Mutating a nanobody against a DUF2067 domain-containing protein

The site posed a problem of mixed chemistry. Its helices and loops placed aromatic and aliphatic side chains among acidic, basic and hydroxyl groups, so a binder had to cover nonpolar surface without leaving polar atoms buried and unpaired. The target was a DUF2067 domain-containing protein from the TACK group, possibly a single domain of it, and the binder was a 113-residue nanobody. All structures and binding changes described here were predicted by a computational model, and none was observed experimentally.

Target sequence: MTLKLHLRCSGFEECSQLVEEIIHAKGVNTSLIKYSVEGNGITVWIYGSRSEAYATKKALMNAYRRWRELHTSGGGRVSVRLSTLNKELGRPVPADAFIEVLKLMGIPIVKDSDRLIIHGTSPQEILSTAQDLSDRLTQISKAMPKMSRAAKSLVIAYSFFTREDPVESAKRLEESGVLVKEGVRISVKEEWRNLLRKLVGEKEGEN

Starting nanobody: QVQLQESGGGLVQAGGSLRLSCAASGNIYSLYLMGWYRQAPGKEREFVAAITRNGNTVYADSVKGRFTISRDNAKNTVYLQMNSLKPEDTAVYYCASYPSSYWGQGTQVTVSS

Residues were numbered sequentially along each chain, without an antibody numbering scheme. Each round mutated the baseline, the best design up to that point.

Round 1. Given T57Y and P99K, the model expected improved binding, and both were carried forward. In CDR2, Y57 kept the main-chain hydrogen bond to target G201 and added packing against it. In CDR3, K99 replaced a proline that had no lasting contact, forming a salt bridge with target E125 and a hydrogen bond to S128. Binder Y98 traded its hydrogen bonds to S128 and the T129 backbone for one to E125. Either mutation could have supplied the gain.

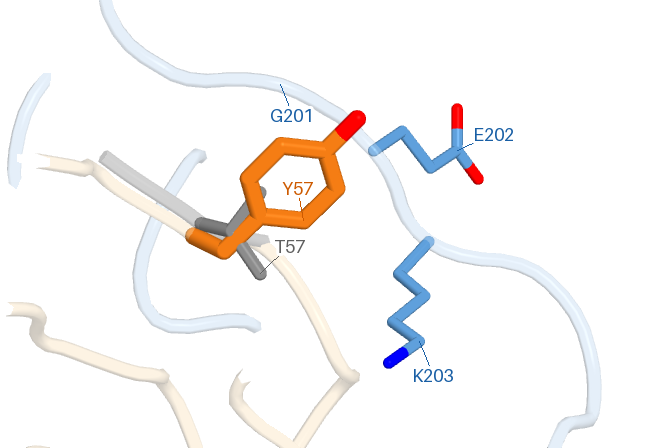
T57Y beside target G201, E202 and K203, with the old side chain gray, the new one orange and target residues blue. Here and below, any dashes link polar atoms that lie close in one sampled model; a bond that most other predictions lack is treated as absent in the text.

Round 2. Applied to the baseline, G55W and N56Q in CDR2 were predicted to disfavor binding strongly. G55 had grazed target K203, while N56 had hydrogen-bonded to the L104 backbone and rested against E202. The variant could not be placed reliably. Tryptophan may have crowded the loop, or the longer glutamine may have misplaced its amide.

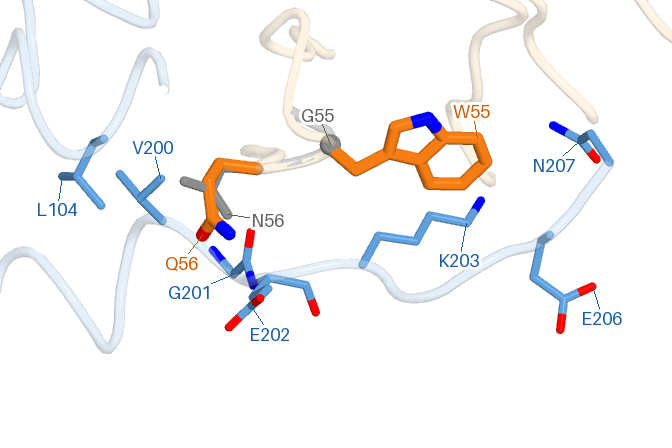
N56Q and G55W, overlaid on the baseline pose, near target L104, E202 and K203.

Round 3. In the Y29W and L33M variant, modelled binding was far weaker than in the baseline. Both positions lay in CDR1. W29 retained the packing against target T121 and E125 and added S122, while M33 still met F160 and F161. Binder Y98 also gained a hydrogen bond to T129. These contacts did not explain the loss.

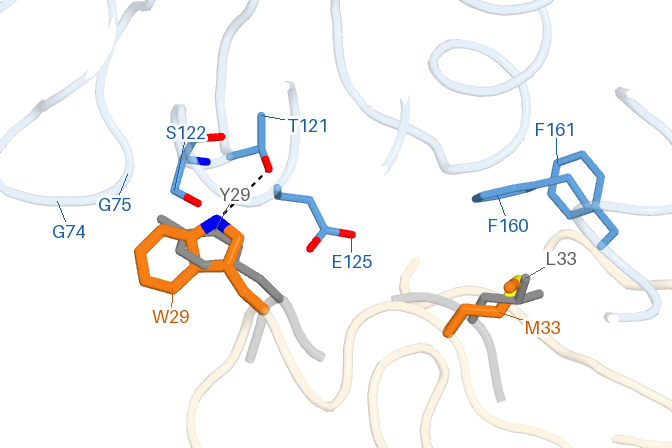
Y29W and L33M with target T121, S122, E125, F160 and F161.

Round 4. With R53Y, N56P and Y57F in CDR2, the expected binding was greatly diminished, and no dependable pose emerged. R53 had made no stable contact, and Y57 had bonded to target G201 through its backbone. Proline was a plausible cause, since it lacked the amide side chain of N56 near target L104 and would have constrained the loop, but it was not tested alone.

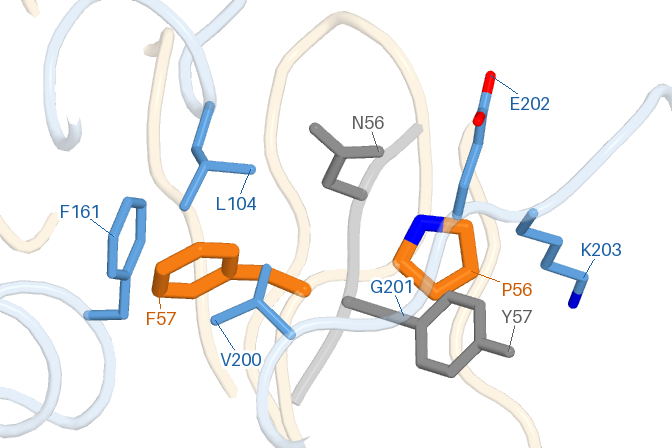
Y57F and N56P, overlaid on the baseline pose, near target L104, G201 and E202.

Round 5. The CDR2 pair N54R and G55L heavily disfavored binding in the model, leaving the complex without a credible arrangement. N54 had lain against target G106, and G55 had only brushed K203. Both replacements added bulk, and arginine brought positive charge toward a region containing target lysines. Either effect might have displaced the loop.

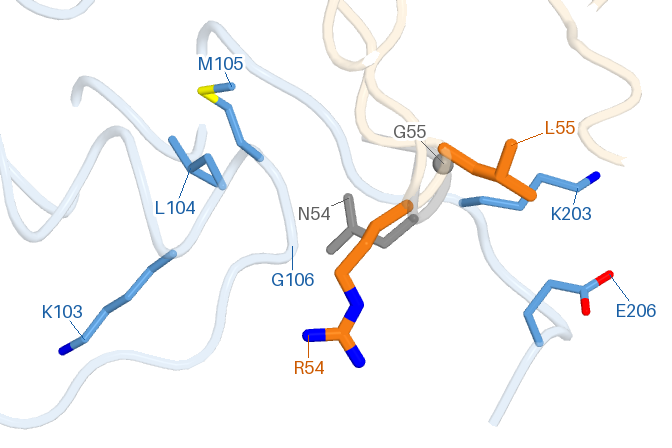
N54R and G55L near target K103, G106 and K203.

Round 6. In the A50S variant, the predicted association was far weaker than in the baseline. A50, in CDR2, had made only marginal contact with target F161, yet the variant had no reliable pose. That contact hardly accounted for so large a change. One inference was that a hydroxyl was poorly accommodated beside the aromatic ring.

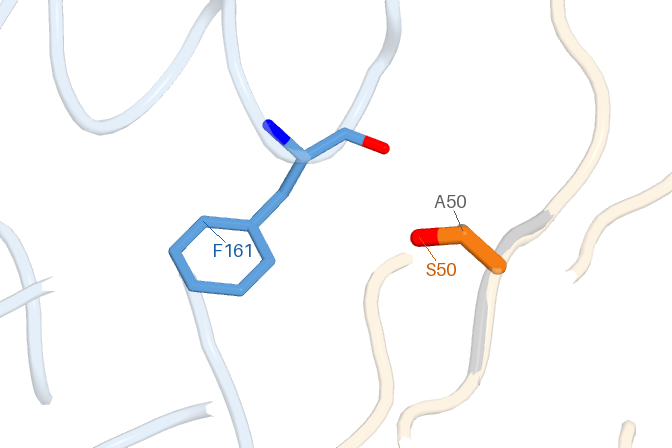
A50S, overlaid on the baseline pose, beside target F161.

Round 7. Given Y29E, T52Y and K99F, the model anticipated much poorer binding and could not settle on a pose. E29 placed an acid where tyrosine had lain against target T121 and the acidic E125, while F99 removed the charge that had paired with E125. In CDR2, Y52 introduced a large ring where threonine had fitted against target M105 and F161. Repulsion and crowding were both possible.

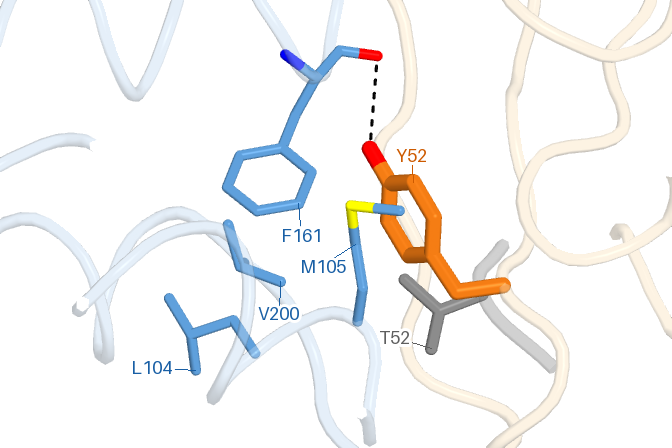
T52Y among target L104, M105, F161 and V200.

Round 8. Introduced together, G55I and Y98S were computed to disfavor binding sharply, and the placement became uncertain. In CDR3, Y98 had packed against target F160 and R163 and hydrogen-bonded to E125, a span that serine could not cover. I55 also put a branched side chain near target K203, so the loss could not be assigned to Y98S alone.

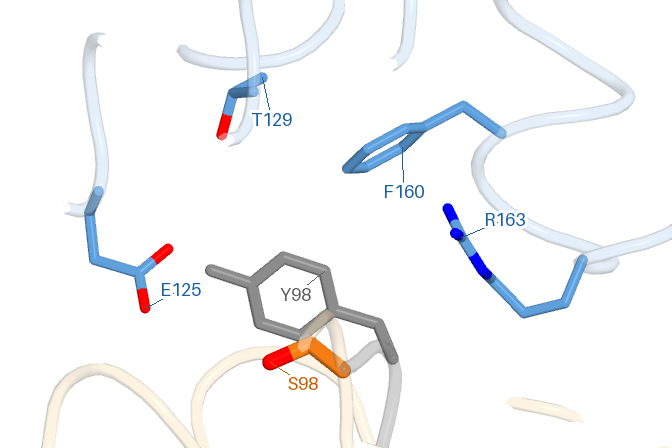
Y98S with target E125, T129, F160 and R163.

Round 9. In the I28S variant, predicted binding was stronger than in the baseline, and the mutation was retained. Neither residue at this CDR1 position made lasting contact with the target, so the interface offered no explanation. Serine may have suited an exposed position or altered the loop's preferred shape.

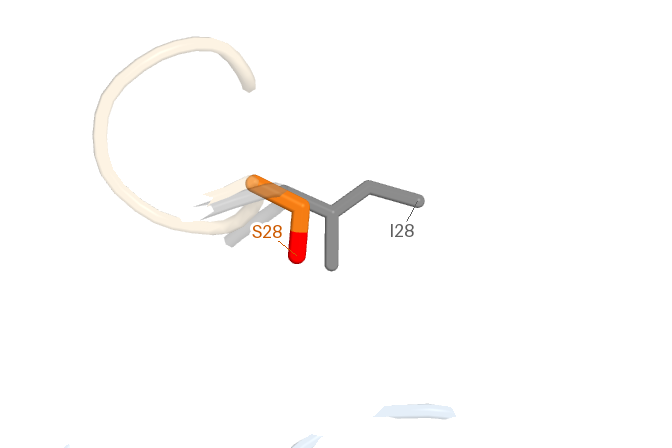
I28S, with no target residue close enough to be drawn.

Round 10. For Y32L, Y57F and V58A, the model expected severely diminished binding and found no trustworthy pose. In CDR1, Y32 had packed against target I107 and hydrogen-bonded to the G120 backbone, but leucine offered no polar group. In CDR2, alanine reduced the surface that V58 had presented to target Y158 and V200. F57 lost only the hydroxyl of a residue bonded through its main chain. The individual effects remained unresolved.

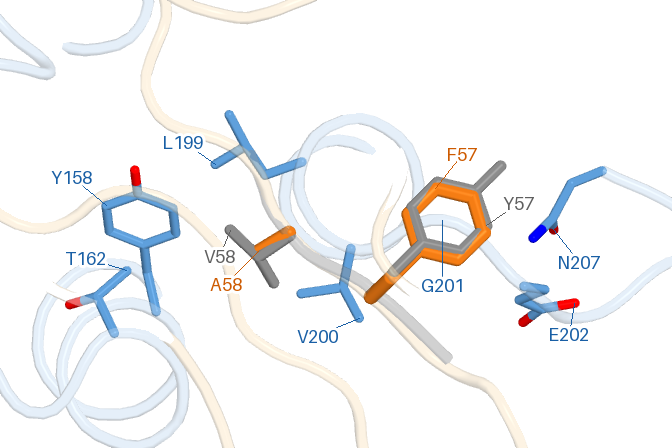
Y57F and V58A, overlaid on the baseline pose, near target Y158, V200 and G201.

Round 11. Applied to the baseline, A50G, Y57H and K99T strongly disfavored modelled binding, with no well-defined complex. Glycine removed the methyl near target F161, histidine changed the ring against G201, and threonine was probably too short to reach S128 as K99 had. Any of these could have contributed.

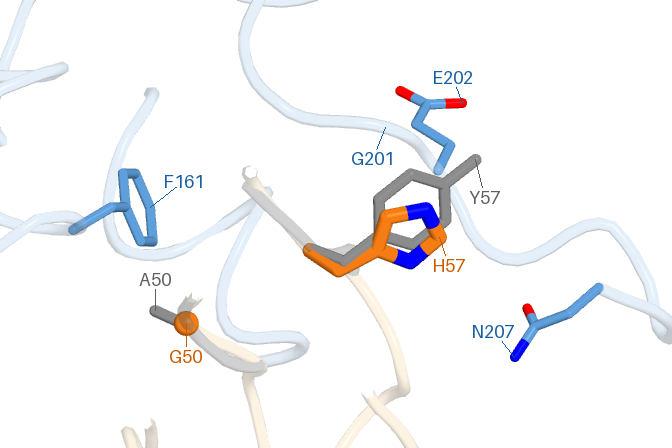
Y57H and A50G, overlaid on the baseline pose, near target F161, G201 and E202.

Round 12. In the L33N variant, the computed interaction was far weaker than in the baseline, and the nanobody could not be positioned with confidence. L33 had nestled against target F160 and F161. Asparagine was similar in size but polar, suggesting that these rings needed a nonpolar partner. Because M33 had also belonged to a much weaker variant, shape may have mattered too.

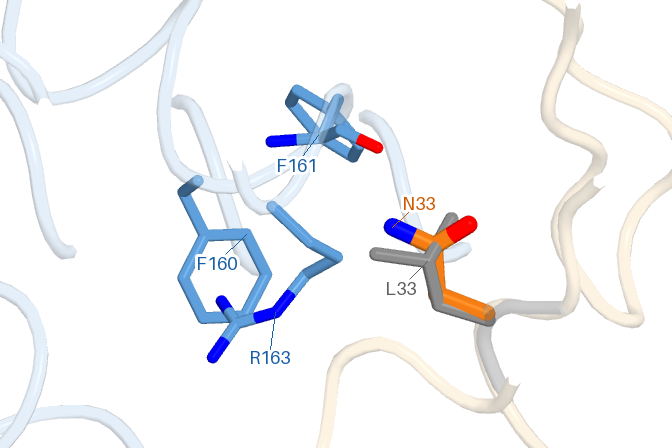
L33N, overlaid on the baseline pose, with target F160, F161 and R163.

Round 13. Given G55N, the model expected diminished binding. The glancing contact of G55 with target K203 disappeared, and asparagine formed no persistent replacement. Glycine may have permitted a turn that larger residues strained, consistent with the earlier variants carrying tryptophan, leucine or isoleucine here.

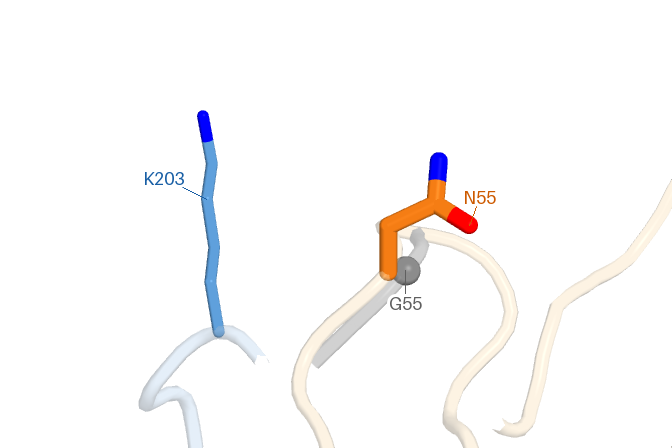
G55N near target K203.

Round 14. The combination of Y32F, A50T and N56D was predicted to disfavor binding greatly, and it yielded no convincing pose. Phenylalanine lacked the hydroxyl that probably linked Y32 to the target G120 backbone, and threonine added bulk and polarity beside target F161. Aspartate could not donate side-chain hydrogen bonds, whereas N56 had bonded to the backbone of target L104 and K203. No single cause was isolated.

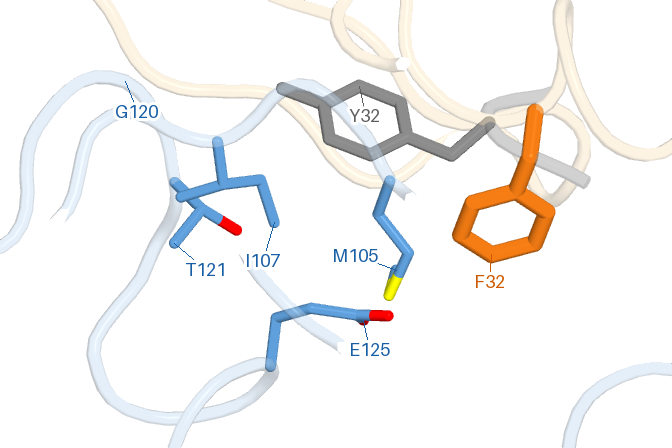
Y32F with target M105, I107, G120, T121 and E125.

Round 15. In the Y29F, Y32R and Y57K variant, modelled binding was stronger than in the baseline, and all three were carried forward. F29 still lay against target E125. R32 preserved the I107 packing and G120 backbone hydrogen bond and added M105, probably using both its aliphatic stem and its guanidinium. K57 gave up the main-chain bond to G201 and only skimmed target L199 to E202. Binder L33 gained packing against M105, and N56 against G201. The gain could be credited only to the combination.

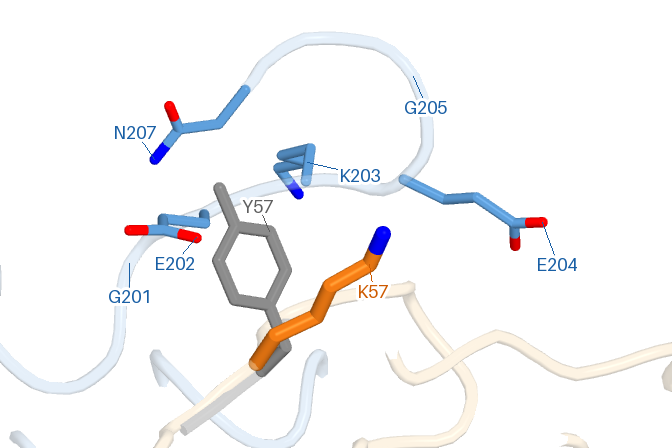
Y57K near target G201, E202, K203 and E204.

Round 16. With V58I in CDR2, the expected binding was essentially unaltered, so valine stayed. Isoleucine kept the contacts with target Y158, L199 and V200 and also reached F161. The patch apparently had room for an extra carbon but gained little from it.

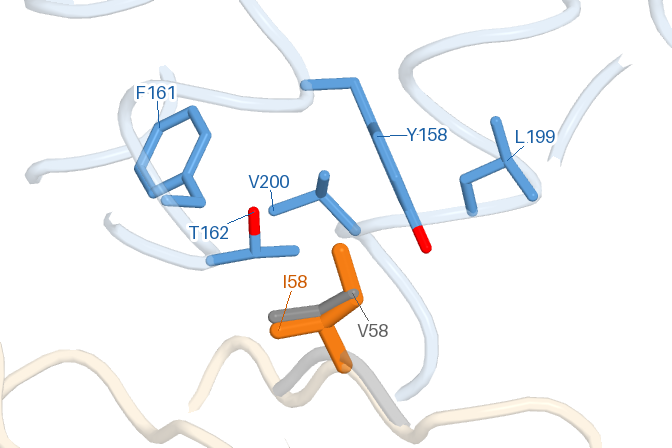
V58I among target Y158, F161, L199 and V200.

Round 17. Applied to the baseline, R32K heavily disfavored predicted binding. Lysine still met target I107 but lost both the M105 packing and the hydrogen bond to the G120 backbone. Positive charge alone was therefore insufficient. Arginine and tyrosine had both reached G120 with long side chains ending in planar groups, which suggested that geometry mattered.

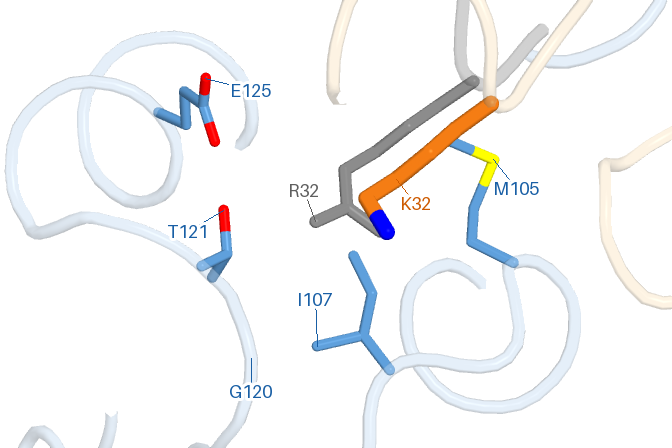
R32K with target M105, I107 and G120.

Round 18. In the F29I variant, computed binding was about as strong as in the baseline, and phenylalanine was kept. I29 likewise rested against target E125. Binder Y98 regained a hydrogen bond to E125, while L33 lost contact with M105. An aromatic ring thus appeared dispensable at this CDR1 position.

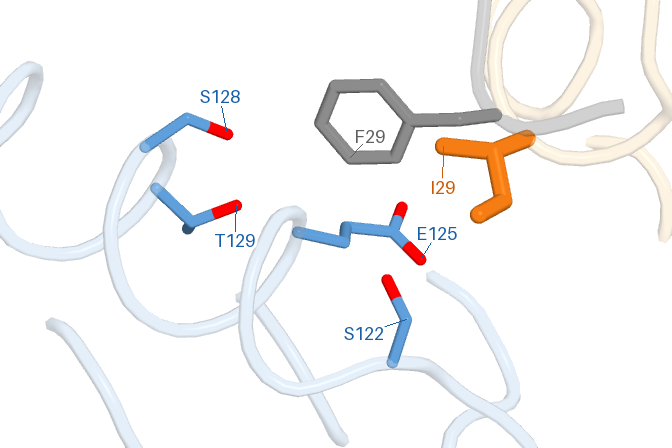
F29I near target S122, E125, S128 and T129.

The best design came from round 15 and differed from the start by I28S, Y29F, Y32R, T57K and P99K. Its interface was confidently modelled, and its predicted binding was far better than that of the starting nanobody.

Final nanobody: QVQLQESGGGLVQAGGSLRLSCAASGNSFSLRLMGWYRQAPGKEREFVAAITRNGNKVYADSVKGRFTISRDNAKNTVYLQMNSLKPEDTAVYYCASYKSSYWGQGTQVTVSS

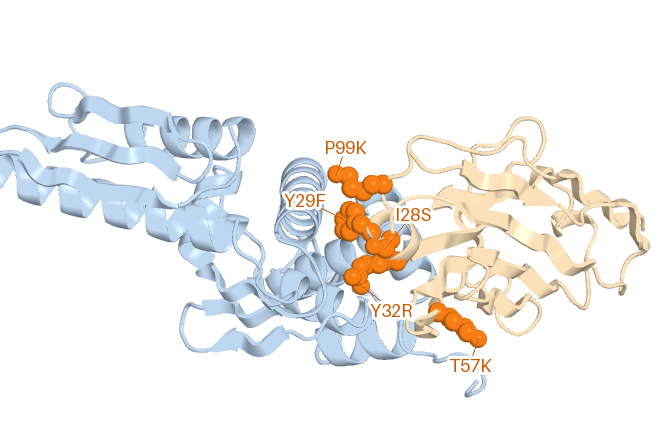
The final complex, with the target pale blue, the binder pale orange and the side chains that differ from the start as orange spheres.

Overall, the predictions favored nonpolar coverage of target M105, F160 and F161, bordered by hydrogen bonds to the target backbone. Binder L33 met all three residues, compact T52 met M105 and F161, and the Y98 ring covered F160 and R163. Valine or isoleucine suited binder position 58 against Y158, L199 and V200, and phenylalanine or isoleucine suited position 29 against E125. Binder position 32 favored a long donor able to reach the G120 backbone, with arginine far ahead of lysine. Binder N56 bonded to the L104 backbone, N54 lay against G106, and K99 bonded to S128. Framework residues Y37 and F47, never mutated, engaged target T162, with F47 also meeting E164. Away from the target, serine was preferred to isoleucine at binder position 28.

The clearest changes to avoid, each predicted to weaken binding on its own, were asparagine at binder position 33 or 55, serine at 50 and lysine at 32. Every variant that replaced A50, G55 or N56 fared worse, although N56 was never changed alone. Additional contacts did not by themselves ensure better predicted binding.